# Reading an antibody interface through its mutants

The target is a (2Fe-2S)-binding protein from the Terrabacteria group: MATIIAEGKTFEAADGTRLVNAIEDAGIDILHRCGGNARCTTCRVTFNSGEPTSFHPREKAKLESSDNVGNFRLSCHILCEGTMDVNVRQTMAGTGLDDPGSRPSDEIPADD

The starting antibody Fv, numbered sequentially along each chain: VH: QVQLVQSGAEVKKPGSSVKVSCKASGYTISKSSIHWVRQAPGQGLEWIGYIWPGYDKLEYNQKFKDKATITADESTNTAYMELSSLRSEDTAVYYCARSNHIPDYWGQGTLVTVSS VL: DIQMTQSPSTLSASVGDRVTITCSASSSDNILHWYQQKPGKAPKLLIYTDDMLVSGVPARFSGSGSGTEFTLTISSLQPDDFATYYCHQQGEGTSTFGQGTKVEVK

A model of the two together, with the target as the first chain:
């Protein structure tokens, strides 16, 4: 079990759960407008602690192409582990966007 | 089907106020944000603010913070925007919108003319 | 808070031309949308969330970019595309339109 701290809530998720899904399942209105495919950056988070040292290749490519390496991480391509303390950077309520996007699949999509 | 119907055009004197209504149908306004946008004659779009009743959320563009008051009445499924201390530069078409929603829905616009 | 610089202000083009419109933001924490507006009409959403095409919008429209730099492209201009285009930024507590780009007949 991983421990996630986000938006003033503390909750548990199974190890290997997509971080974006763990956050949404805790009742936090995180955006994932592309459906968890790293085509957008709306699932962006920053870490207070527990940031993984590695990047999924798809996440890394999107952050590089958008000049965002070091600015935030894409929670749709991060798997829950250990204790992760995060700030959700984009929410429905905070942006006024009333469609969060399709729920990301339980597993990170295979490379195509 | 979603519709936003705004109140009719207004002609106002400087110093007065106006309240524009935006009646929604086809959905419940608490489930979405309603944005207000203005466009002066021959000019671009300016975002005024939004209200999202379901989140108890209200945000204003700093430029309009002392000019506009946005409210909603969930019992009539209607959003309102009141403009105070009207000046000639407030002459514009005012839109309400479920903007950045897929698909987007806009009211027909309300022309407010401020003249002496 | 967020400054959006849209360019050009006016663009003269012919049917068949490739048209490119850009928006630059003063910060990198943005979600960007593109609208088309014709005289006397409300704006119409074309592209949402940087590069996602609204269903029913012709495929000649595309969006690209992220962070601070965003581009709307019309691959082959059609007569129906002469209009004014606006970018619209959204972030936490922010929402800003670019000043618009009028695409007109050369």

Every structure and binding outcome here is computed rather than measured.

## 1. Heavy S32R with light N30T, G91D and E92Y

Heavy S32 (CDR-H1) hydrogen-bonds to target D98. Light N30 (CDR-L1) and G91 (CDR-L3) graze the target, while light E92 hydrogen-bonds to target T91 and rests against R89, Q90 and G94.

In this model, the mutations appear to leave the binder far worse at binding, so the starting design remains the reference. Heavy R32 loses the hydrogen bond, and light Y92 keeps only target G94. These lost polar contacts may matter, though no single mutation can be blamed.

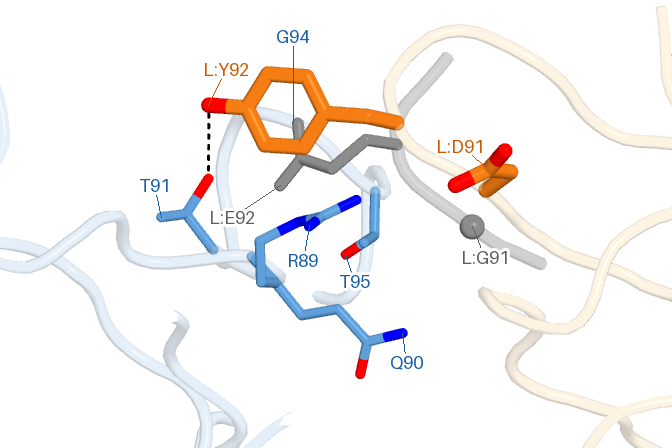
Light E92Y and G91D near target R89, Q90, T91, G94 and T95, with old side chains gray, new ones orange and target residues blue. In every panel, a dashed line is a polar contact in that particular model; a bond that most other predictions lack is treated as absent in the text.

## 2. Heavy Y50F with light G91N

Heavy Y50 (CDR-H2) lies against target T95 and G96 and hydrogen-bonds to the A93 backbone. Light G91 skims target Q90, G94 and T95.

This mutant is predicted to roughly match the reference and is not kept. Heavy F50 preserves the packing without the hydrogen bond, while light N91 gains one to target Q90. The hydroxyl may be dispensable, or the changes may cancel.

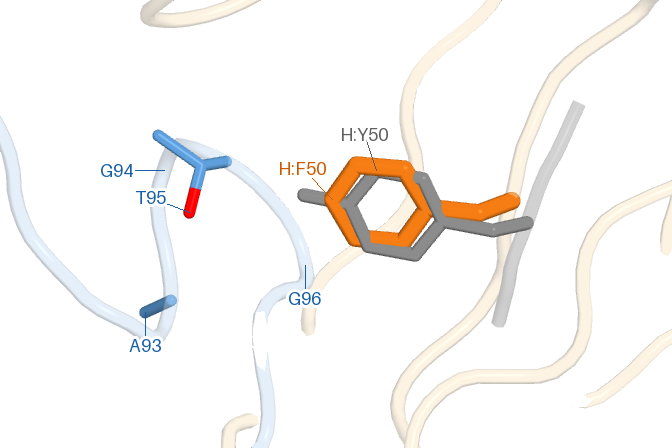
Heavy Y50F beside target A93 through G96.

## 3. Heavy H101N with light M52L

Heavy H101 (CDR-H3) hydrogen-bonds to target D98, and light M52 (CDR-L2) covers target R33 and C34.

The mutant is expected to bind about as strongly as the reference, which stays. Heavy N101 adds hydrogen bonds to the target's D98 and D99 backbone, while light L52 reaches only C34. Extra hydrogen bonds need not help, since each replaces a bond to water.

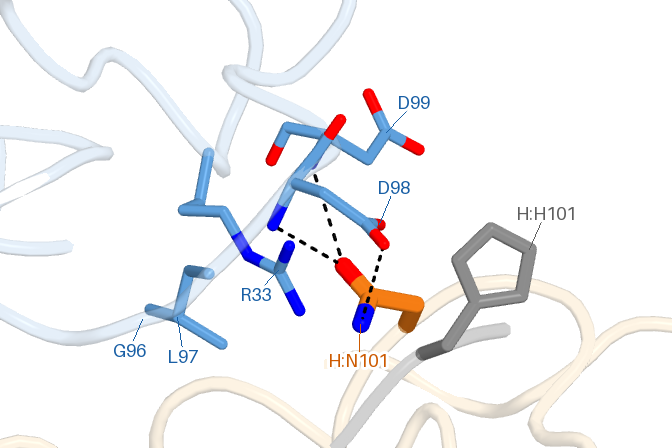
Heavy H101N near target D98 and D99.

## 4. Heavy Y55L and H101R

Heavy Y55 (CDR-H2) leans on target D29 and A93, and heavy H101 meets target D98.

Our model suggests that the pair enhances recognition, and it becomes the reference. Heavy R101 forms a salt bridge with target D98 and touches D99, while heavy L55 keeps only A93. Positive charge beside adjacent aspartates plausibly explains the gain, though it is not tested alone.

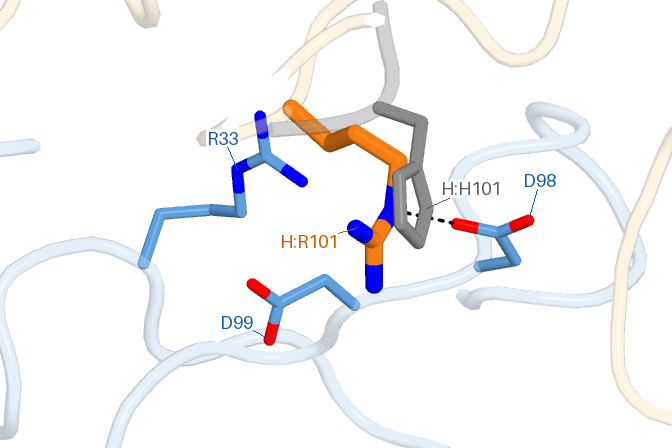
Heavy H101R with target R33, D98 and D99.

## 5. Heavy Y50L and R98K

Heavy Y50 contacts target A93 and G96, and heavy R98 (CDR-H3) forms a salt bridge with target D98.

The predicted bond with the target is far weaker than in the reference, so both mutations are dropped. Heavy K98 retains the salt bridge but loses packing. Heavy L50 hardly reaches target G96, and heavy H35 lets go of it too. Since phenylalanine was tolerated, position 50 may need a broad ring.

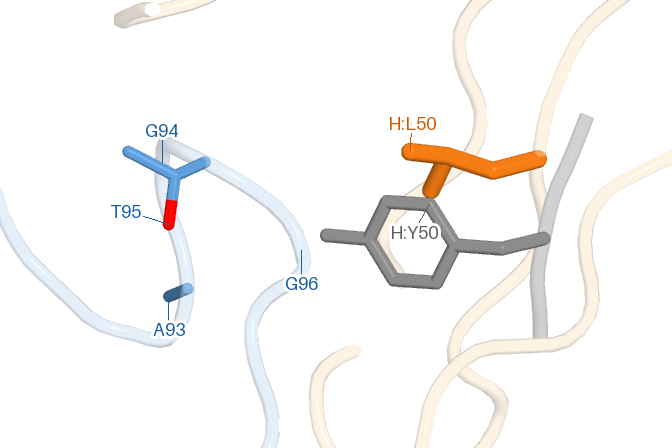
Heavy Y50L beside target A93 through G96.

## 6. Light D29W and Y48E

Light D29 (CDR-L1) forms salt bridges with target R44 and R89. Light Y48, in the framework, brushes target R33.

The modelled grip is looser than before, and the reference stands. Light W29 lies against target R44, F72 and R89, while light E48 pairs with R33. Neither apparently repays removing an acid from between arginines.

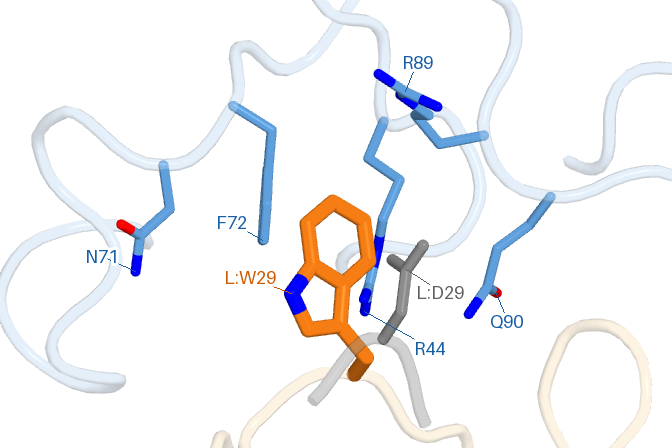
Light D29W among target R44, F72 and R89.

## 7. Light I31L and Y48F

Light I31 (CDR-L1) sits against target T42 and Q90, with light Y48 at the edge of target R33.

In this model, the pair leaves the binder far worse at binding and is discarded. Light L31 loses target T42. Light F48 settles against target R33, but light T49 loses its hydrogen bond there. These modest shifts do not fully explain so large a drop.

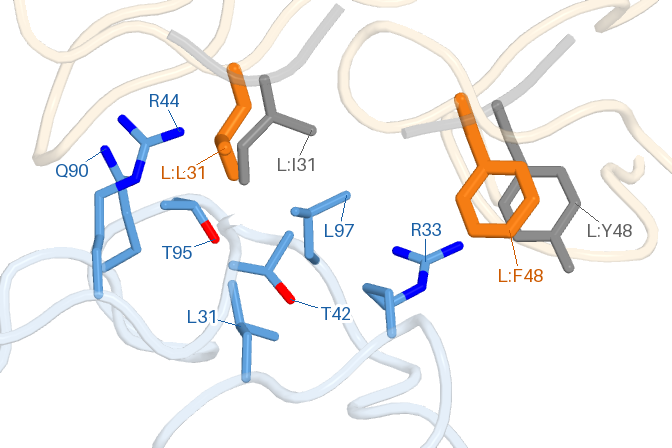
Light I31L and Y48F near target R33, T42 and Q90.

## 8. Heavy W52F with light I31M

Heavy W52 (CDR-H2) covers target M92, A93, L97 and D98. Light I31 touches target T42 and Q90.

This mutant is predicted to outbind the reference and replaces it. Light M31 reaches target L31, T42, T95 and L97, suggesting that an unbranched, flexible chain fits this largely nonpolar patch. Heavy F52 keeps only target M92 and D98, but heavy Y50 gains contacts, so either mutation could contribute.

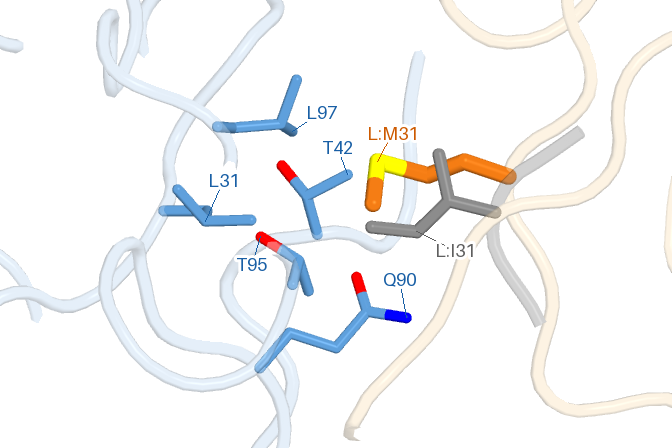
Light I31M among target L31, T42, T95 and L97.

## 9. Heavy K31S, L55Y, S99I and I102F

Heavy L55 rests on target M92 and A93. Heavy K31 (CDR-H1), S99 and I102 (both CDR-H3) only graze target D98, L97 and D99, respectively.

The mutant is expected to bind more strongly and becomes the reference. Restored heavy Y55 regains target D29, while heavy S31 and I99 remain peripheral and F102 makes no lasting contact. The tyrosine's reach may help, as could changes in loop shape.

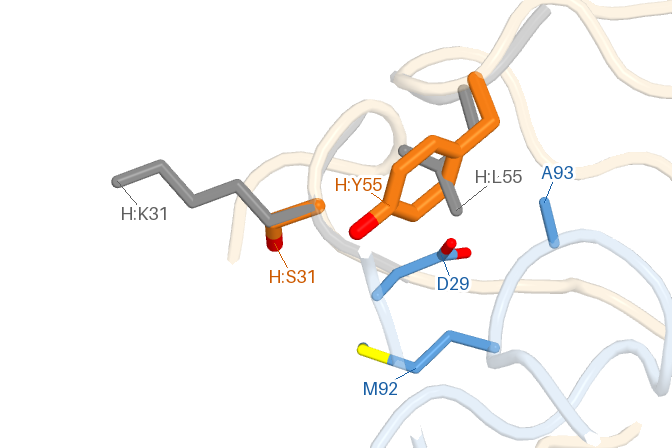
Heavy L55Y and K31S, with target D29, M92 and A93.

## 10. Heavy S33F and R98K

Heavy S33 (CDR-H1) hydrogen-bonds to target G96 and D98, and heavy R98 pairs with that same aspartate.

Our model suggests that these mutations greatly hinder recognition, so neither is kept. Heavy F33 touches more of the target but loses the hydrogen bonds, and heavy H35 and Y50 lose contacts, suggesting crowding. Heavy K98 keeps its salt bridge but, shared with mutant 5, is also suspect.

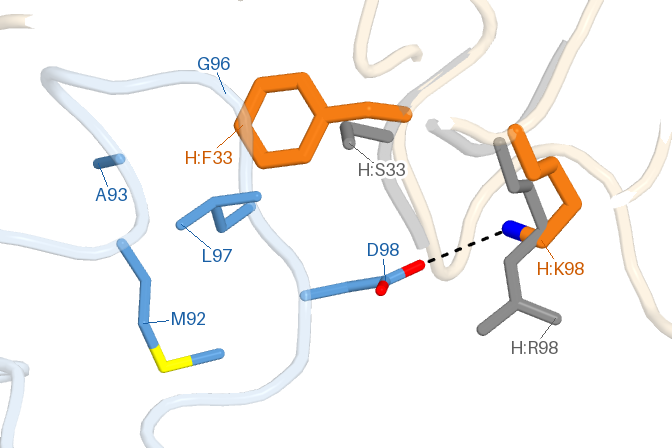
Heavy S33F and R98K near target M92, G96 and D98.

## 11. Heavy F52Y and R101H

Heavy F52 lies on target M92, G96 and D98, while heavy R101 pairs with D98 and touches D99.

The computed bond is weaker than in the reference, which is retained. Heavy Y52 trades target G96 for A93, and heavy H101 touches D98 without a salt bridge. Together with mutant 4, this points to the value of arginine's charge.

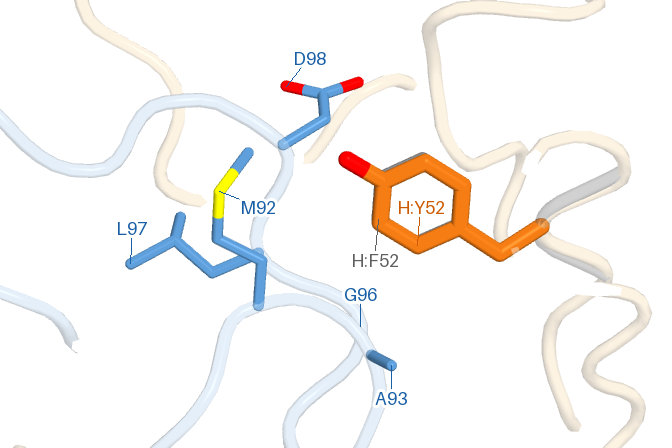
Heavy F52Y near target M92, A93, G96 and D98.

## 12. Heavy Y55L with light G91D

Heavy Y55 spans target D29 and A93. Light G91 skims target G94 and T95.

The predicted grip is much looser than before, and the pair is set aside. Heavy L55 loses target D29. Light D91 hydrogen-bonds to target Q90, but heavy Y50 loses its bonds to the G94 and G96 backbone. Leucine was tolerated in mutant 4, so the aspartate is the likelier cause.

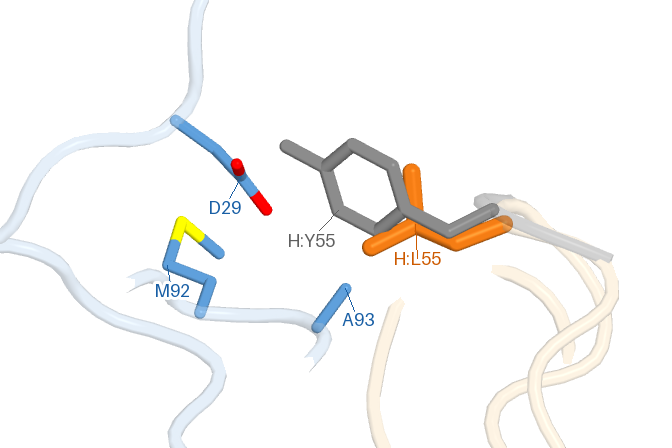
Heavy Y55L near target D29, M92 and A93.

## 13. Heavy Y55Q with light G91D

The same residues change: heavy Y55, against target D29 and A93, and light G91, beside target G94 and T95.

In this model, the binder appears far worse at binding, and the reference holds. The mutant cannot be placed reliably, so its contacts are unknown. Light G91D again accompanies a large drop, perhaps because a charge sits poorly beside this target loop.

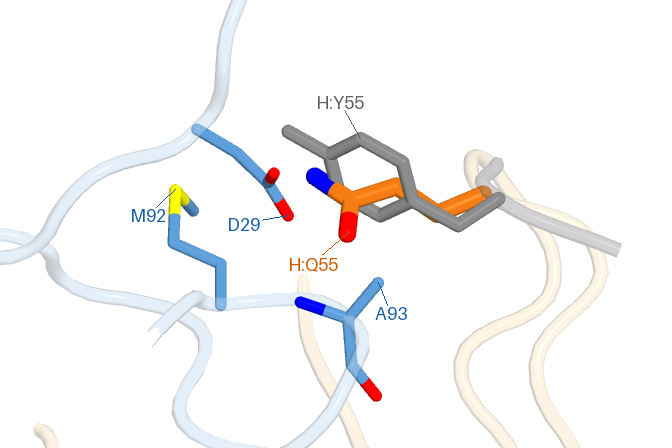
Heavy Y55Q laid onto the reference's pose, near target D29, M92 and A93.

## 14. Light M52V and G91A

Light M52 covers target R33 and C34, and light G91 borders target G94 and T95.

This mutant is predicted to underperform the reference and is not adopted. Light A91 remains marginal, while light V52 loses steady contact and light D51 loses its salt bridge to target R39. Valine may be too short where leucine sufficed.

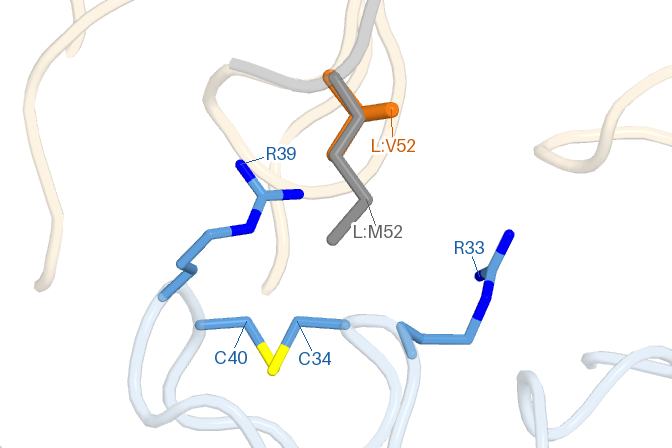
Light M52V near target R33, C34 and R39.

## 15. Heavy S33D and Y50H with light S28T and T49A

Heavy S33 and Y50 hydrogen-bond to the target backbone around G96. Light S28 (CDR-L1) brushes target R44, and light T49 (CDR-L2) hydrogen-bonds to target R33.

The mutant is expected to bind far less strongly, leaving the reference unchanged. Light T28 gains a backbone bond to target R44, but heavy D33 and light A49 lose their hydrogen bonds, and heavy H50 disengages. These losses, and an acid near target D98, may all contribute.

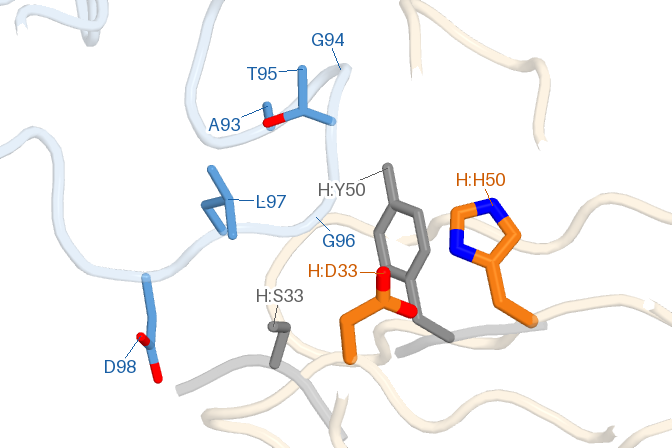
Heavy Y50H and S33D along target A93 through D98.

## What the predictions favor

The best design is mutant 9, predicted to bind far better than the start. It carries heavy K31S, W52F, S99I, H101R and I102F, plus light I31M: VH: QVQLVQSGAEVKKPGSSVKVSCKASGYTISSSSIHWVRQAPGQGLEWIGYIFPGYDKLEYNQKFKDKATITADESTNTAYMELSSLRSEDTAVYYCARINRFPDYWGQGTLVTVSS VL: DIQMTQSPSTLSASVGDRVTITCSASSSDNMLHWYQQKPGKAPKLLIYTDDMLVSGVPARFSGSGSGTEFTLTISSLQPDDFATYYCHQQGEGTSTFGQGTKVEVK

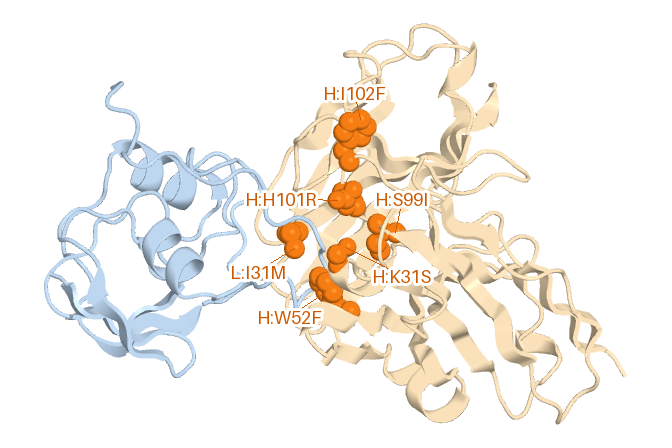
The final complex, with the target pale blue, the binder pale orange and side chains that differ from the start as orange spheres.

The modelled interface centers on the target loop from T91 to D99. Along it, the predictions favor a small serine at heavy 33, six-membered aromatic rings at heavy 50, 52 and 55, and a hydrogen-bonding glutamate at light 92. Target D98 suits arginines at heavy 98 and 101.

On the target's basic side, they favor aspartates at light 29 and 51, facing R44 and R39, and threonine at light 49 for R33. Methionine suits both light 31, in the patch around target L31 and L97, and light 52, over target R33 and C34.

They disfavor aspartate at light 91, bulk or negative charge at heavy 33, leucine or histidine at heavy 50, lysine at heavy 98, leucine at light 31 and valine at light 52. Because these mutations all came with others, each preference remains an inference.